# Substitutions in a minibinder against ribonuclease HI

The starting design was a helical minibinder of 67 residues, modelled against ribonuclease HI from Deferribacterales.

Target sequence: MNKKKIKIFTDGACSGNPGPAGIGFVIYDEDDNVIKECSEYLGEATNNIAEYTALIKALESIKDKKHYKLIIYSDSELLVKQIKGVYKVKNKNLKKLYDKVLELIQGVDFELIHIPREDNSYADKLAKKAIEDGYKSTTFK

Starting design: PKMTEEMIELLSKYFDKESVENVKDIYELTVGNGYFYEDIFDLLDSLAEDLEEAQEVYKELVALINQ

Predicted structure:
């Protein structure tokens, strides 16, 4: 049975590490129409937390994930290698997010692909915009 | 540029052999391409017990690189 493919681009960003952080993701159908996008401020976080959170929130946004083949693109080579089991995750807070990703992809037909940052520009823009909008709002409260 | 024995000895105080090899791989890949510091800190952060340890290891490593 040929499942419909959807493409997911995720990015986390930090202004400092740790620092003001944001996430961005965009989801496309097979015809490259945008079906969903998100830009969300996280407050203070590490870059690792932001990258994993972007992926988690993208995966959580898709109902019936098992009906699709998910093609997931990330410009974090570290995240990709960690999910594929090449690199360890030992930090307890990051391990919780790592385990959450494994839970969300359980039984899901997916590919996780590392791409250069220049090929992830829209997700990057969303993540950075989230920082700018959230940081200015927080500073003026 | 290659990771020095002094850098490897530093990392070995904190991490097991496999983890040190992972840090070495990222170091040699990123320093050669001029984009070292963000990638290495993220790896150290994922391997350290907590953020404070990651920051300390990173600080010591950068000091060795700049000598």
């Amino acid at each position: 049975m040929n499942k419909k493919k959807i493409k997911i681009f995720t990015d986390g960003a930090c202004s400092g590490n740790p620092g003001p952080a944001g996430i961005g993701f965009v989801i496309y159908d097979e015809d490259d129409n945008v079906i969903k996008e998100c830009s969300e401020y996280l407050g203070e976080a590490t870059n690792n937390i932001a990258e994993y959170t972007a992926l988690i929130k993208a995966l959580e946004s898709i109902k019936d994930k098992k009906h699709y083949k998910l093609i997931i693109y990330s410009d974090s080579e570290l995240l990709v290698k960690q999910i594929k089991g090449v690199y360890k995750v030992k930090n307890k807070n990051l391990k919780k997010l790592y385990d959450k990703v494994l839970e969300l992809i359980q039984g899901v037909d997916f590919e996780l692909i590392h791409i250069p940052r220049e090929d992830n520009s829209y997700a990057d823009k969303l993540a950075k915009k989230a920082i700018e909008d959230g940081y200015k709002s927080t500073t003026f409260k | 540029p290659k990771m020095t024995e002094e850098m490897i000895e530093l990392l070995s105080k904190y991490f097991d052999k496999e983890s040190v090899e992972n840090v070495k791989d990222i170091y040699e890949l990123t320093v050669g391409n001029g984009y070292f510091y963000e990638d290495i800190f993220d790896l150290l952060d994922s391997l350290a017990e907590d953020l404070e340890e990651a920051q300390e290891v990173y600080k010591e490593l950068v000091a060795l690189i700049n000598q």

Helix 3 supplied much of the interface. Its Asp42 and Asp45 hydrogen bonded to a group of target asparagines, Ser46 bonded to target Gln82 and the backbone of target Lys90 and Asn91, and Leu43 rested on target Leu78. Helix 2 lay against the target loop carrying Tyr87 and Lys88, while Leu51 in helix 4 touched target Pro18.

All structures, and all judgments of whether binding rose, fell or held steady, came from computation rather than measurement. Residues belong to the binder unless marked as the target's.

## Asp42 to Asn

Changing Asp42 to Asn strengthened the modelled interaction. The neutral amide kept this helix 3 position's hydrogen bonds to target Asn17 and Asn47 and its backbone bond with target Asn48, so these did not require a charge. Elsewhere, Asn22 gained a hydrogen bond to the backbone of target Lys88, and Tyr35 and Asp39 engaged target Arg117, which may explain the benefit. Asn42 was carried forward.

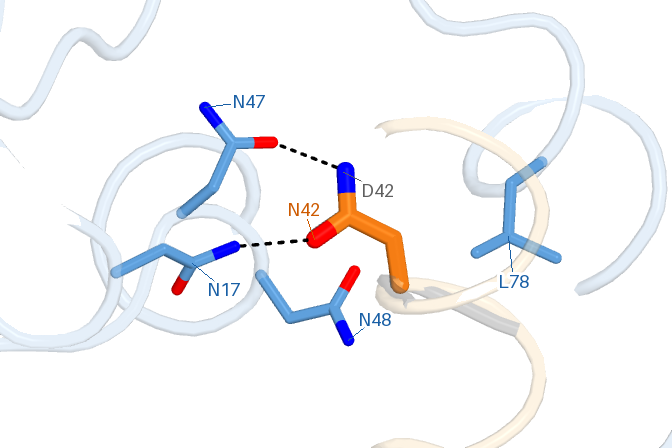
Asp42 to Asn, with the old side chain gray, the new one orange, and target Asn17, Asn47, Asn48 and Leu78 blue. These views use one predicted model apiece and draw its polar contacts as dashes; the text goes by what most predictions agree on, which may be fewer bonds.

## Asp16 to Asn, Leu29 to His, Phe41 to Pro and Ser46 to Glu

The variant combining Asp16 to Asn, Leu29 to His, Phe41 to Pro and Ser46 to Glu came out far behind in the prediction. It could not be placed reliably on the target. Asp16 had formed salt bridges with target Lys88 and Lys90, Phe41 had rested on target Asn17, and Ser46 had bonded to target Gln82. Proline may have distorted helix 3, or glutamate crowded the serine's site, but the effects could not be separated.

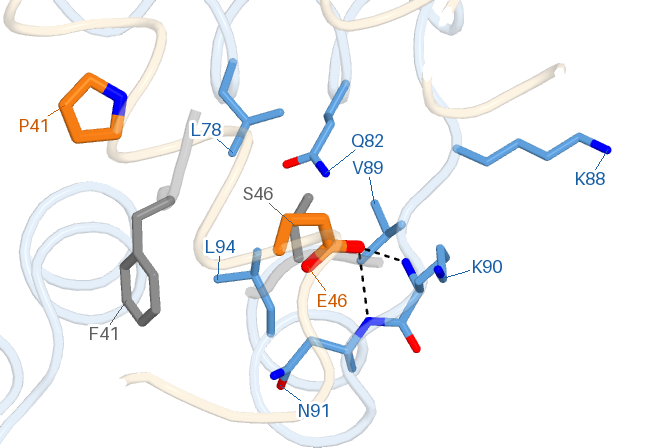
Ser46 to Glu and Phe41 to Pro, with target residues including Gln82, Lys90 and Asn91.

## Asp25 to Ile, Tyr35 to Lys, Asp45 to Glu and Asp50 to Pro

Together, Asp25 to Ile, Tyr35 to Lys, Asp45 to Glu and Asp50 to Pro gave a predicted loss. In helix 2, Ile25 gave up the aspartate's salt bridge to target Lys81 and hydrogen bond to target Tyr87. Lys35 put a positive charge beside target Arg117, where the loop's tyrosine had packed. Glu45 bonded to target Thr46 and Asn48, while Pro50 remained peripheral. The less favorable electrostatics plausibly outweighed the new contacts.

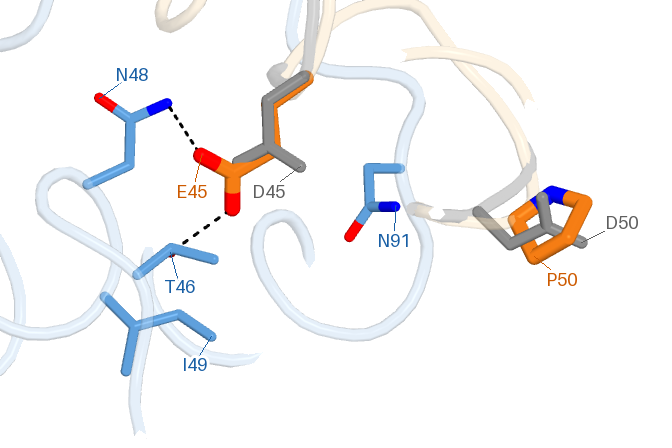
Asp45 to Glu and Asp50 to Pro, with target Thr46, Asn48, Ile49 and Asn91.

## Leu43 to Glu

Predicted affinity decreased on changing Leu43 to Glu. Leucine had packed from helix 3 against target Leu78, whereas glutamate only grazed that residue and target Gln82. A carboxylate is costly to shield from water and probably suited this nonpolar neighbor poorly.

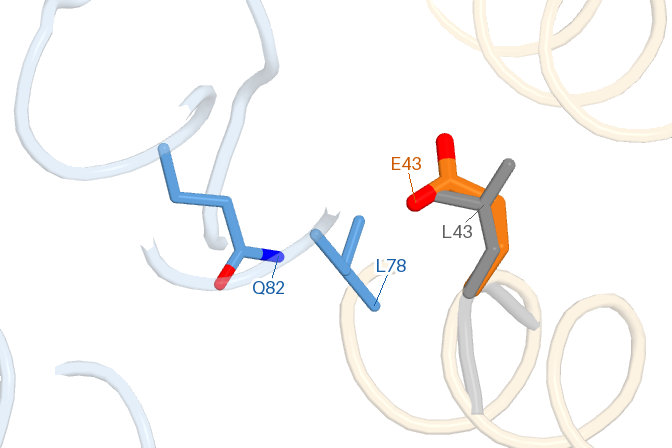
Leu43 to Glu, with target Leu78 and Gln82.

## Ala48 to Tyr

The calculation strongly disfavored Ala48 to Tyr. Alanine, in the loop after helix 3, had only brushed target Asn91, yet the variant had no dependable binding mode. That slight contact did not explain the result, though the loop may need a small residue to hold its shape.

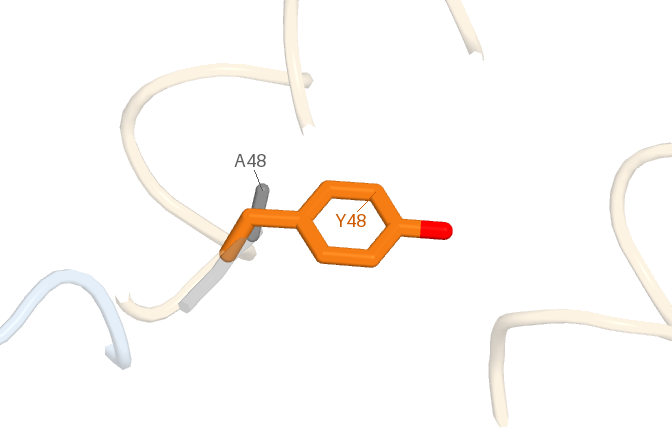
Ala48 to Tyr, with no target residue near enough to be drawn.

## Glu38 to Asp

Shortening Glu38 to Asp weakened the modelled interaction. Glutamate had reached from helix 3 to form a salt bridge with target Arg117, but aspartate made no consistent contact. Tyr35 and Asp39 also lost hold of that arginine. Since the charge was unchanged, side chain length seems to have mattered.

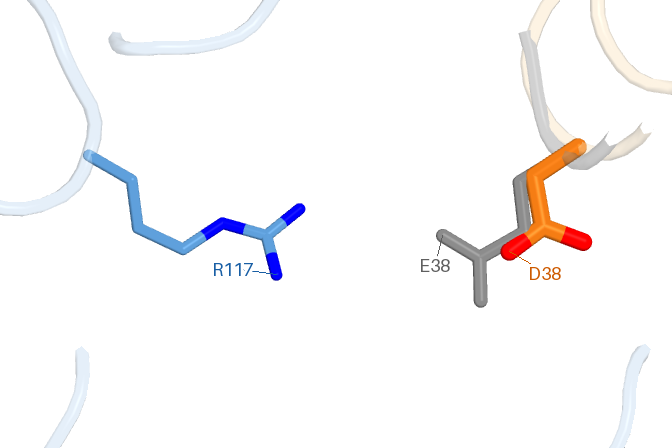
Glu38 to Asp, with target Arg117.

## Asn42 to Thr

A large predicted loss followed the substitution of Asn42 to Thr. The binder's placement became uncertain without the asparagine that had bonded to target Asn17 and Asn47. Threonine is also polar, but it is shorter and branches next to the backbone, so it probably could not reproduce that geometry.

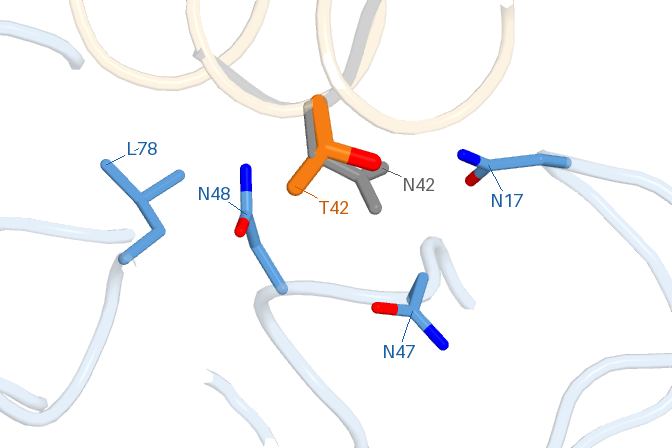
Asn42 to Thr, with target Asn17, Asn47, Asn48 and Leu78.

## Leu29 to Lys, Asn42 to Asp, Leu43 to His and Glu49 to Asp

Combining Leu29 to Lys, Asn42 to Asp, Leu43 to His and Glu49 to Asp left predicted affinity about the same. Lys29 brought a like charge near target Lys81, while His43 kept the packing against target Leu78 and added target Tyr87. Asp42 preserved its position's hydrogen bonds, and Asp49 stayed at the margin. Gains and losses may have cancelled, and the best design so far still carried Asn42 as its only change.

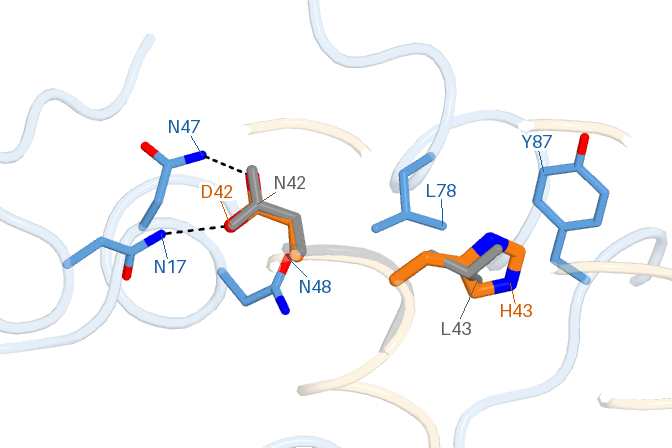
Asn42 to Asp and Leu43 to His, with target Asn17, Asn47, Asn48, Leu78 and Tyr87.

## Asp45 to Lys

Changing Asp45 to Lys made the modelled interaction much weaker. This helix 3 aspartate had made a hydrogen bond to target Asn48 and a backbone bond with target Asn91, and no convincing complex emerged with lysine. A long, positive side chain that cannot accept hydrogen bonds was probably a poor substitute.

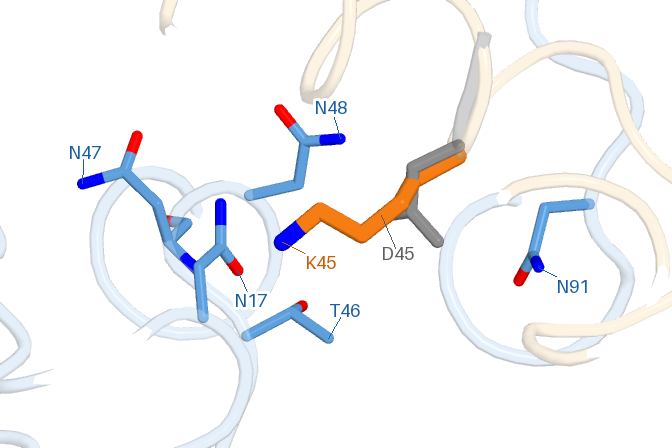
Asp45 to Lys, laid onto the earlier design's pose, with target Asn17, Thr46, Asn47, Asn48 and Asn91.

## Ser46 to His

Ser46 to His fell far behind in the prediction, with no reliable position on the target. Serine had bonded to target Gln82 while its backbone paired with that of target Lys90 and Asn91. Such a close approach probably left no room for a ring, a reading also consistent with the earlier variant containing Glu46.

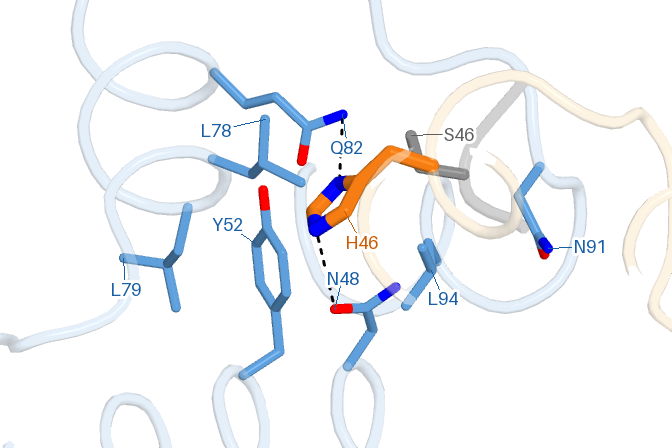
Ser46 to His, with target residues including Asn48, Leu78, Gln82 and Asn91.

## Asp16 to Met, Ser19 to Glu, Asp25 to Asn and Leu51 to Phe

Predicted affinity dropped sharply with Asp16 to Met, Ser19 to Glu, Asp25 to Asn and Leu51 to Phe. How this variant would sit was unclear. It lacked the aspartates that had paired with target Lys81, Lys88 and Lys90, and it enlarged both the residue against target Pro18 and the marginal Ser19. Lost salt bridges were a plausible cause, but no substitution was isolated.

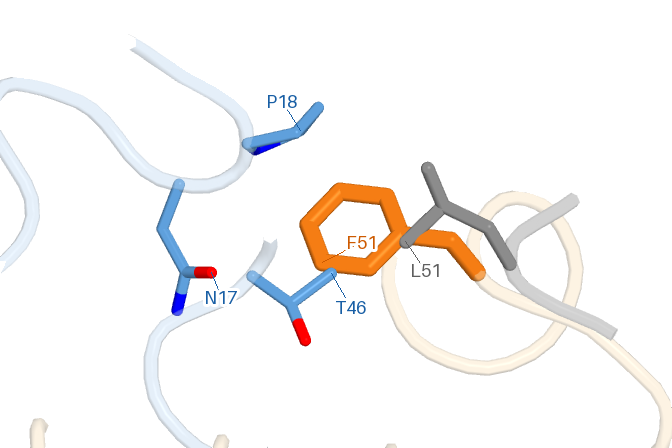
Leu51 to Phe, with target Asn17, Pro18 and Thr46.

## Leu47 to Phe

Leu47 to Phe was heavily disfavored by the calculation. Leucine, at the end of helix 3, had lain against target Lys88, and its replacement left the binding geometry unresolved. Both side chains are hydrophobic, so the ring's bulk or flat shape was the likelier problem.

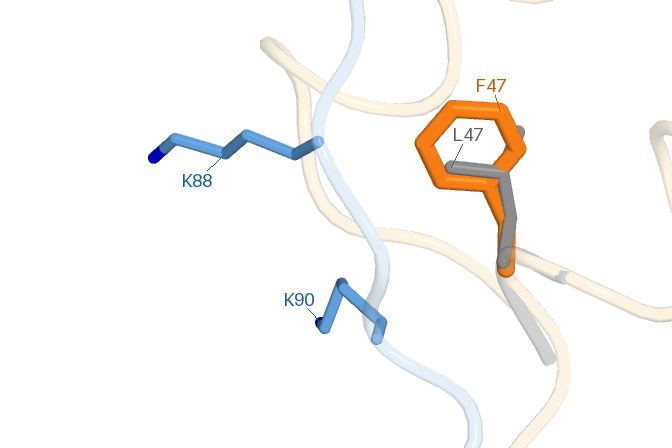
Leu47 to Phe, with target Lys88 and Lys90.

## Phe41 to Asn

The substitution of Phe41 to Asn produced a large predicted loss. The ring had packed against target Asn17, which the smaller amide scarcely reached. Even a polar target residue offers a surface to pack against, and covering it seems to have been valuable here.

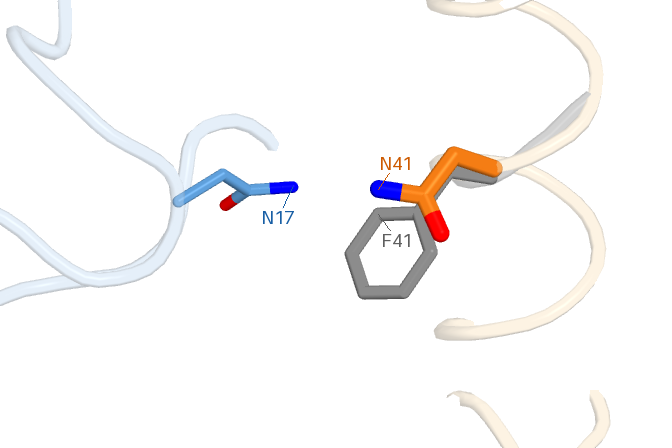
Phe41 to Asn, with target Asn17.

## Ile26 to Leu

The substitution of Ile26 to Leu produced a large predicted gain. Both isomers packed from helix 2 against target Tyr87, but Leu26 added a backbone hydrogen bond with it, and Leu43 now packed against the same tyrosine. Moving the side chain's branch away from the backbone suits a helix and may have let this one settle closer. Leu26 joined Asn42 in the best design so far.

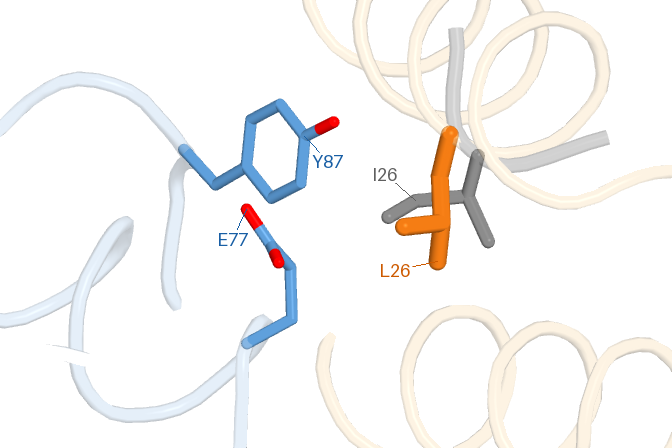
Ile26 to Leu, with target Glu77 and Tyr87.

## Asp50 to Ser

With Asp50 to Ser, the modelled interaction was essentially unchanged. The loop aspartate had only skimmed target Asn91, and serine made no lasting contact, so there was apparently little to lose. The substitution was not retained.

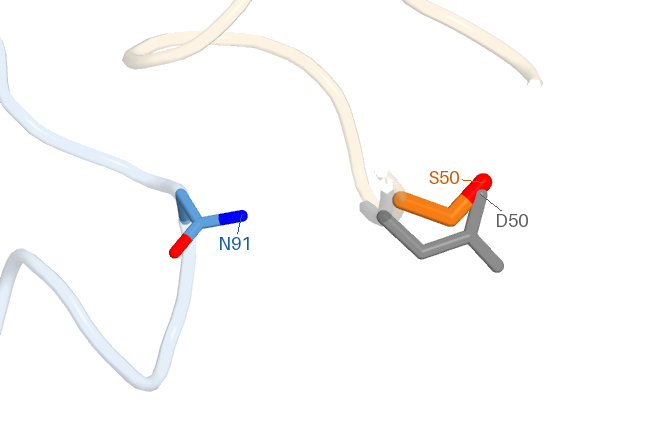
Asp50 to Ser, with target Asn91.

## Asn33 to Asp, Asn42 to Asp, Leu43 to Gln and Glu49 to Asp

The variant with Asn33 to Asp, Asn42 to Asp, Leu43 to Gln and Glu49 to Asp came out ahead in the prediction. The contacts offered no clear reason. Asp33 had no steady partner, Asp42 matched the asparagine's contacts, Gln43 kept target Leu78 but lost target Tyr87, and Asp49 hardly met target Asn91. Added negative charge might have complemented the target's lysines and arginine, but no single substitution could be credited. All four were carried forward, restoring the original Asp42.

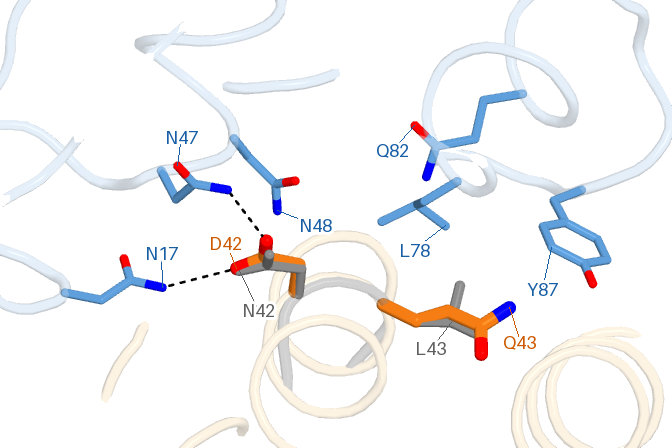
Asn42 to Asp and Leu43 to Gln, with target Asn17, Asn47, Asn48, Leu78, Gln82 and Tyr87.

## Leu29 to Phe

Changing Leu29 to Phe greatly decreased predicted affinity. Leucine in helix 2 had lightly touched target Glu77 and Lys81, whereas phenylalanine found no stable contact, and the salt bridge from Asp39 to target Arg117 disappeared. The ring may have disturbed the binder's own packing, since these differences hardly accounted for so large an effect.

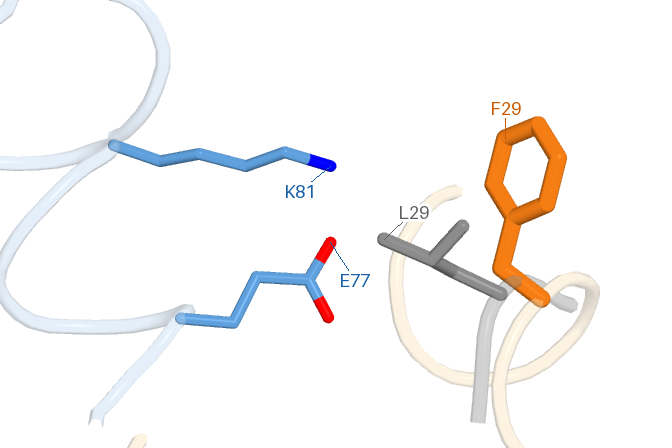
Leu29 to Phe, with target Glu77 and Lys81.

## Ala48 to Gln

Ala48 to Gln left the modelled interaction far weaker. By now alanine made a backbone hydrogen bond with target Asn91, and the variant could not be positioned with any certainty. Glutamine and tyrosine differ chemically but are both larger than alanine, which suggested a size limit in this loop.

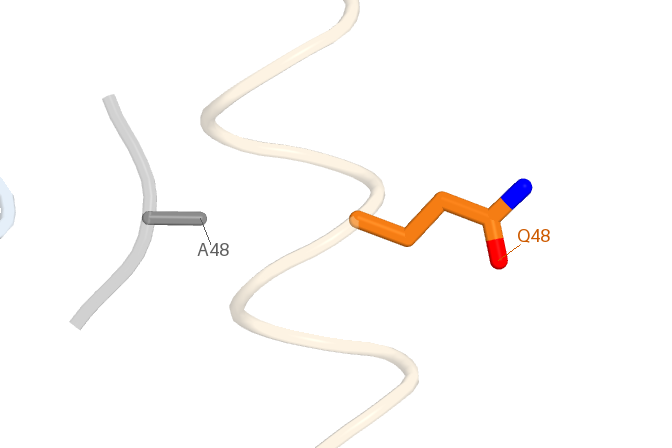
Ala48 to Gln, laid onto the earlier design's pose, with no target residue near enough to be drawn.

## The final design

The best design overall came out far ahead of the start in the prediction, with a confidently modelled interface. Its net substitutions were Ile26 to Leu, Asn33 to Asp, Leu43 to Gln and Glu49 to Asp.

Final sequence: PKMTEEMIELLSKYFDKESVENVKDLYELTVGDGYFYEDIFDQLDSLADDLEEAQEVYKELVALINQ

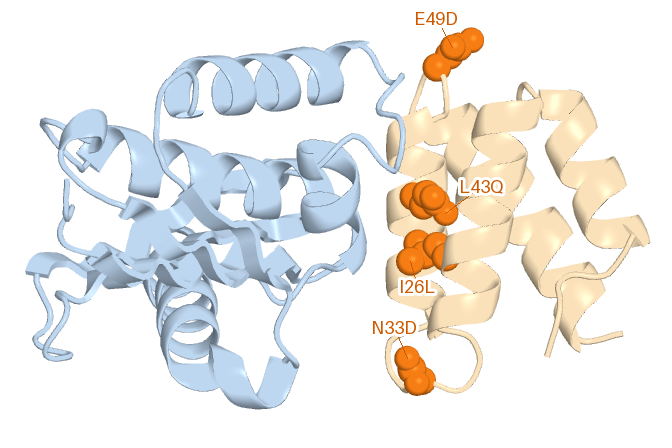
The final complex, with the target pale blue, the binder pale orange, and side chains that differ from the start as orange spheres.

## What this target wants from a binder

The predictions favored a closely fitted, largely polar helix 3 against target Asn17, Asn47, Asn48 and Gln82. That meant a broad side chain at Phe41, aspartate at 45, a small hydroxyl at Ser46, and asparagine or aspartate at 42. Asparagine led when compared alone, although the final design carried aspartate. Position 43 did best with an uncharged residue against target Leu78: leucine or, in combined variants, histidine or glutamine.

Around this center, the calculation favored Leu26 against target Tyr87, the clearest single gain, and Leu47 against target Lys88. It also favored keeping acidic residues opposite the target's basic ones, including a full-length Glu38 for target Arg117. The evidence for Asp16 and Asp25 came only from combined variants.

The predictions argued against enlarging Ser46 or Ala48, shrinking Phe41, and placing phenylalanine at 29 or 47, threonine at 42, glutamate at 43 or lysine at 45. Loop positions 33, 49 and 50 appeared more tolerant, but positions 29 and 48 showed that slight contact with the target did not make a residue safe to change.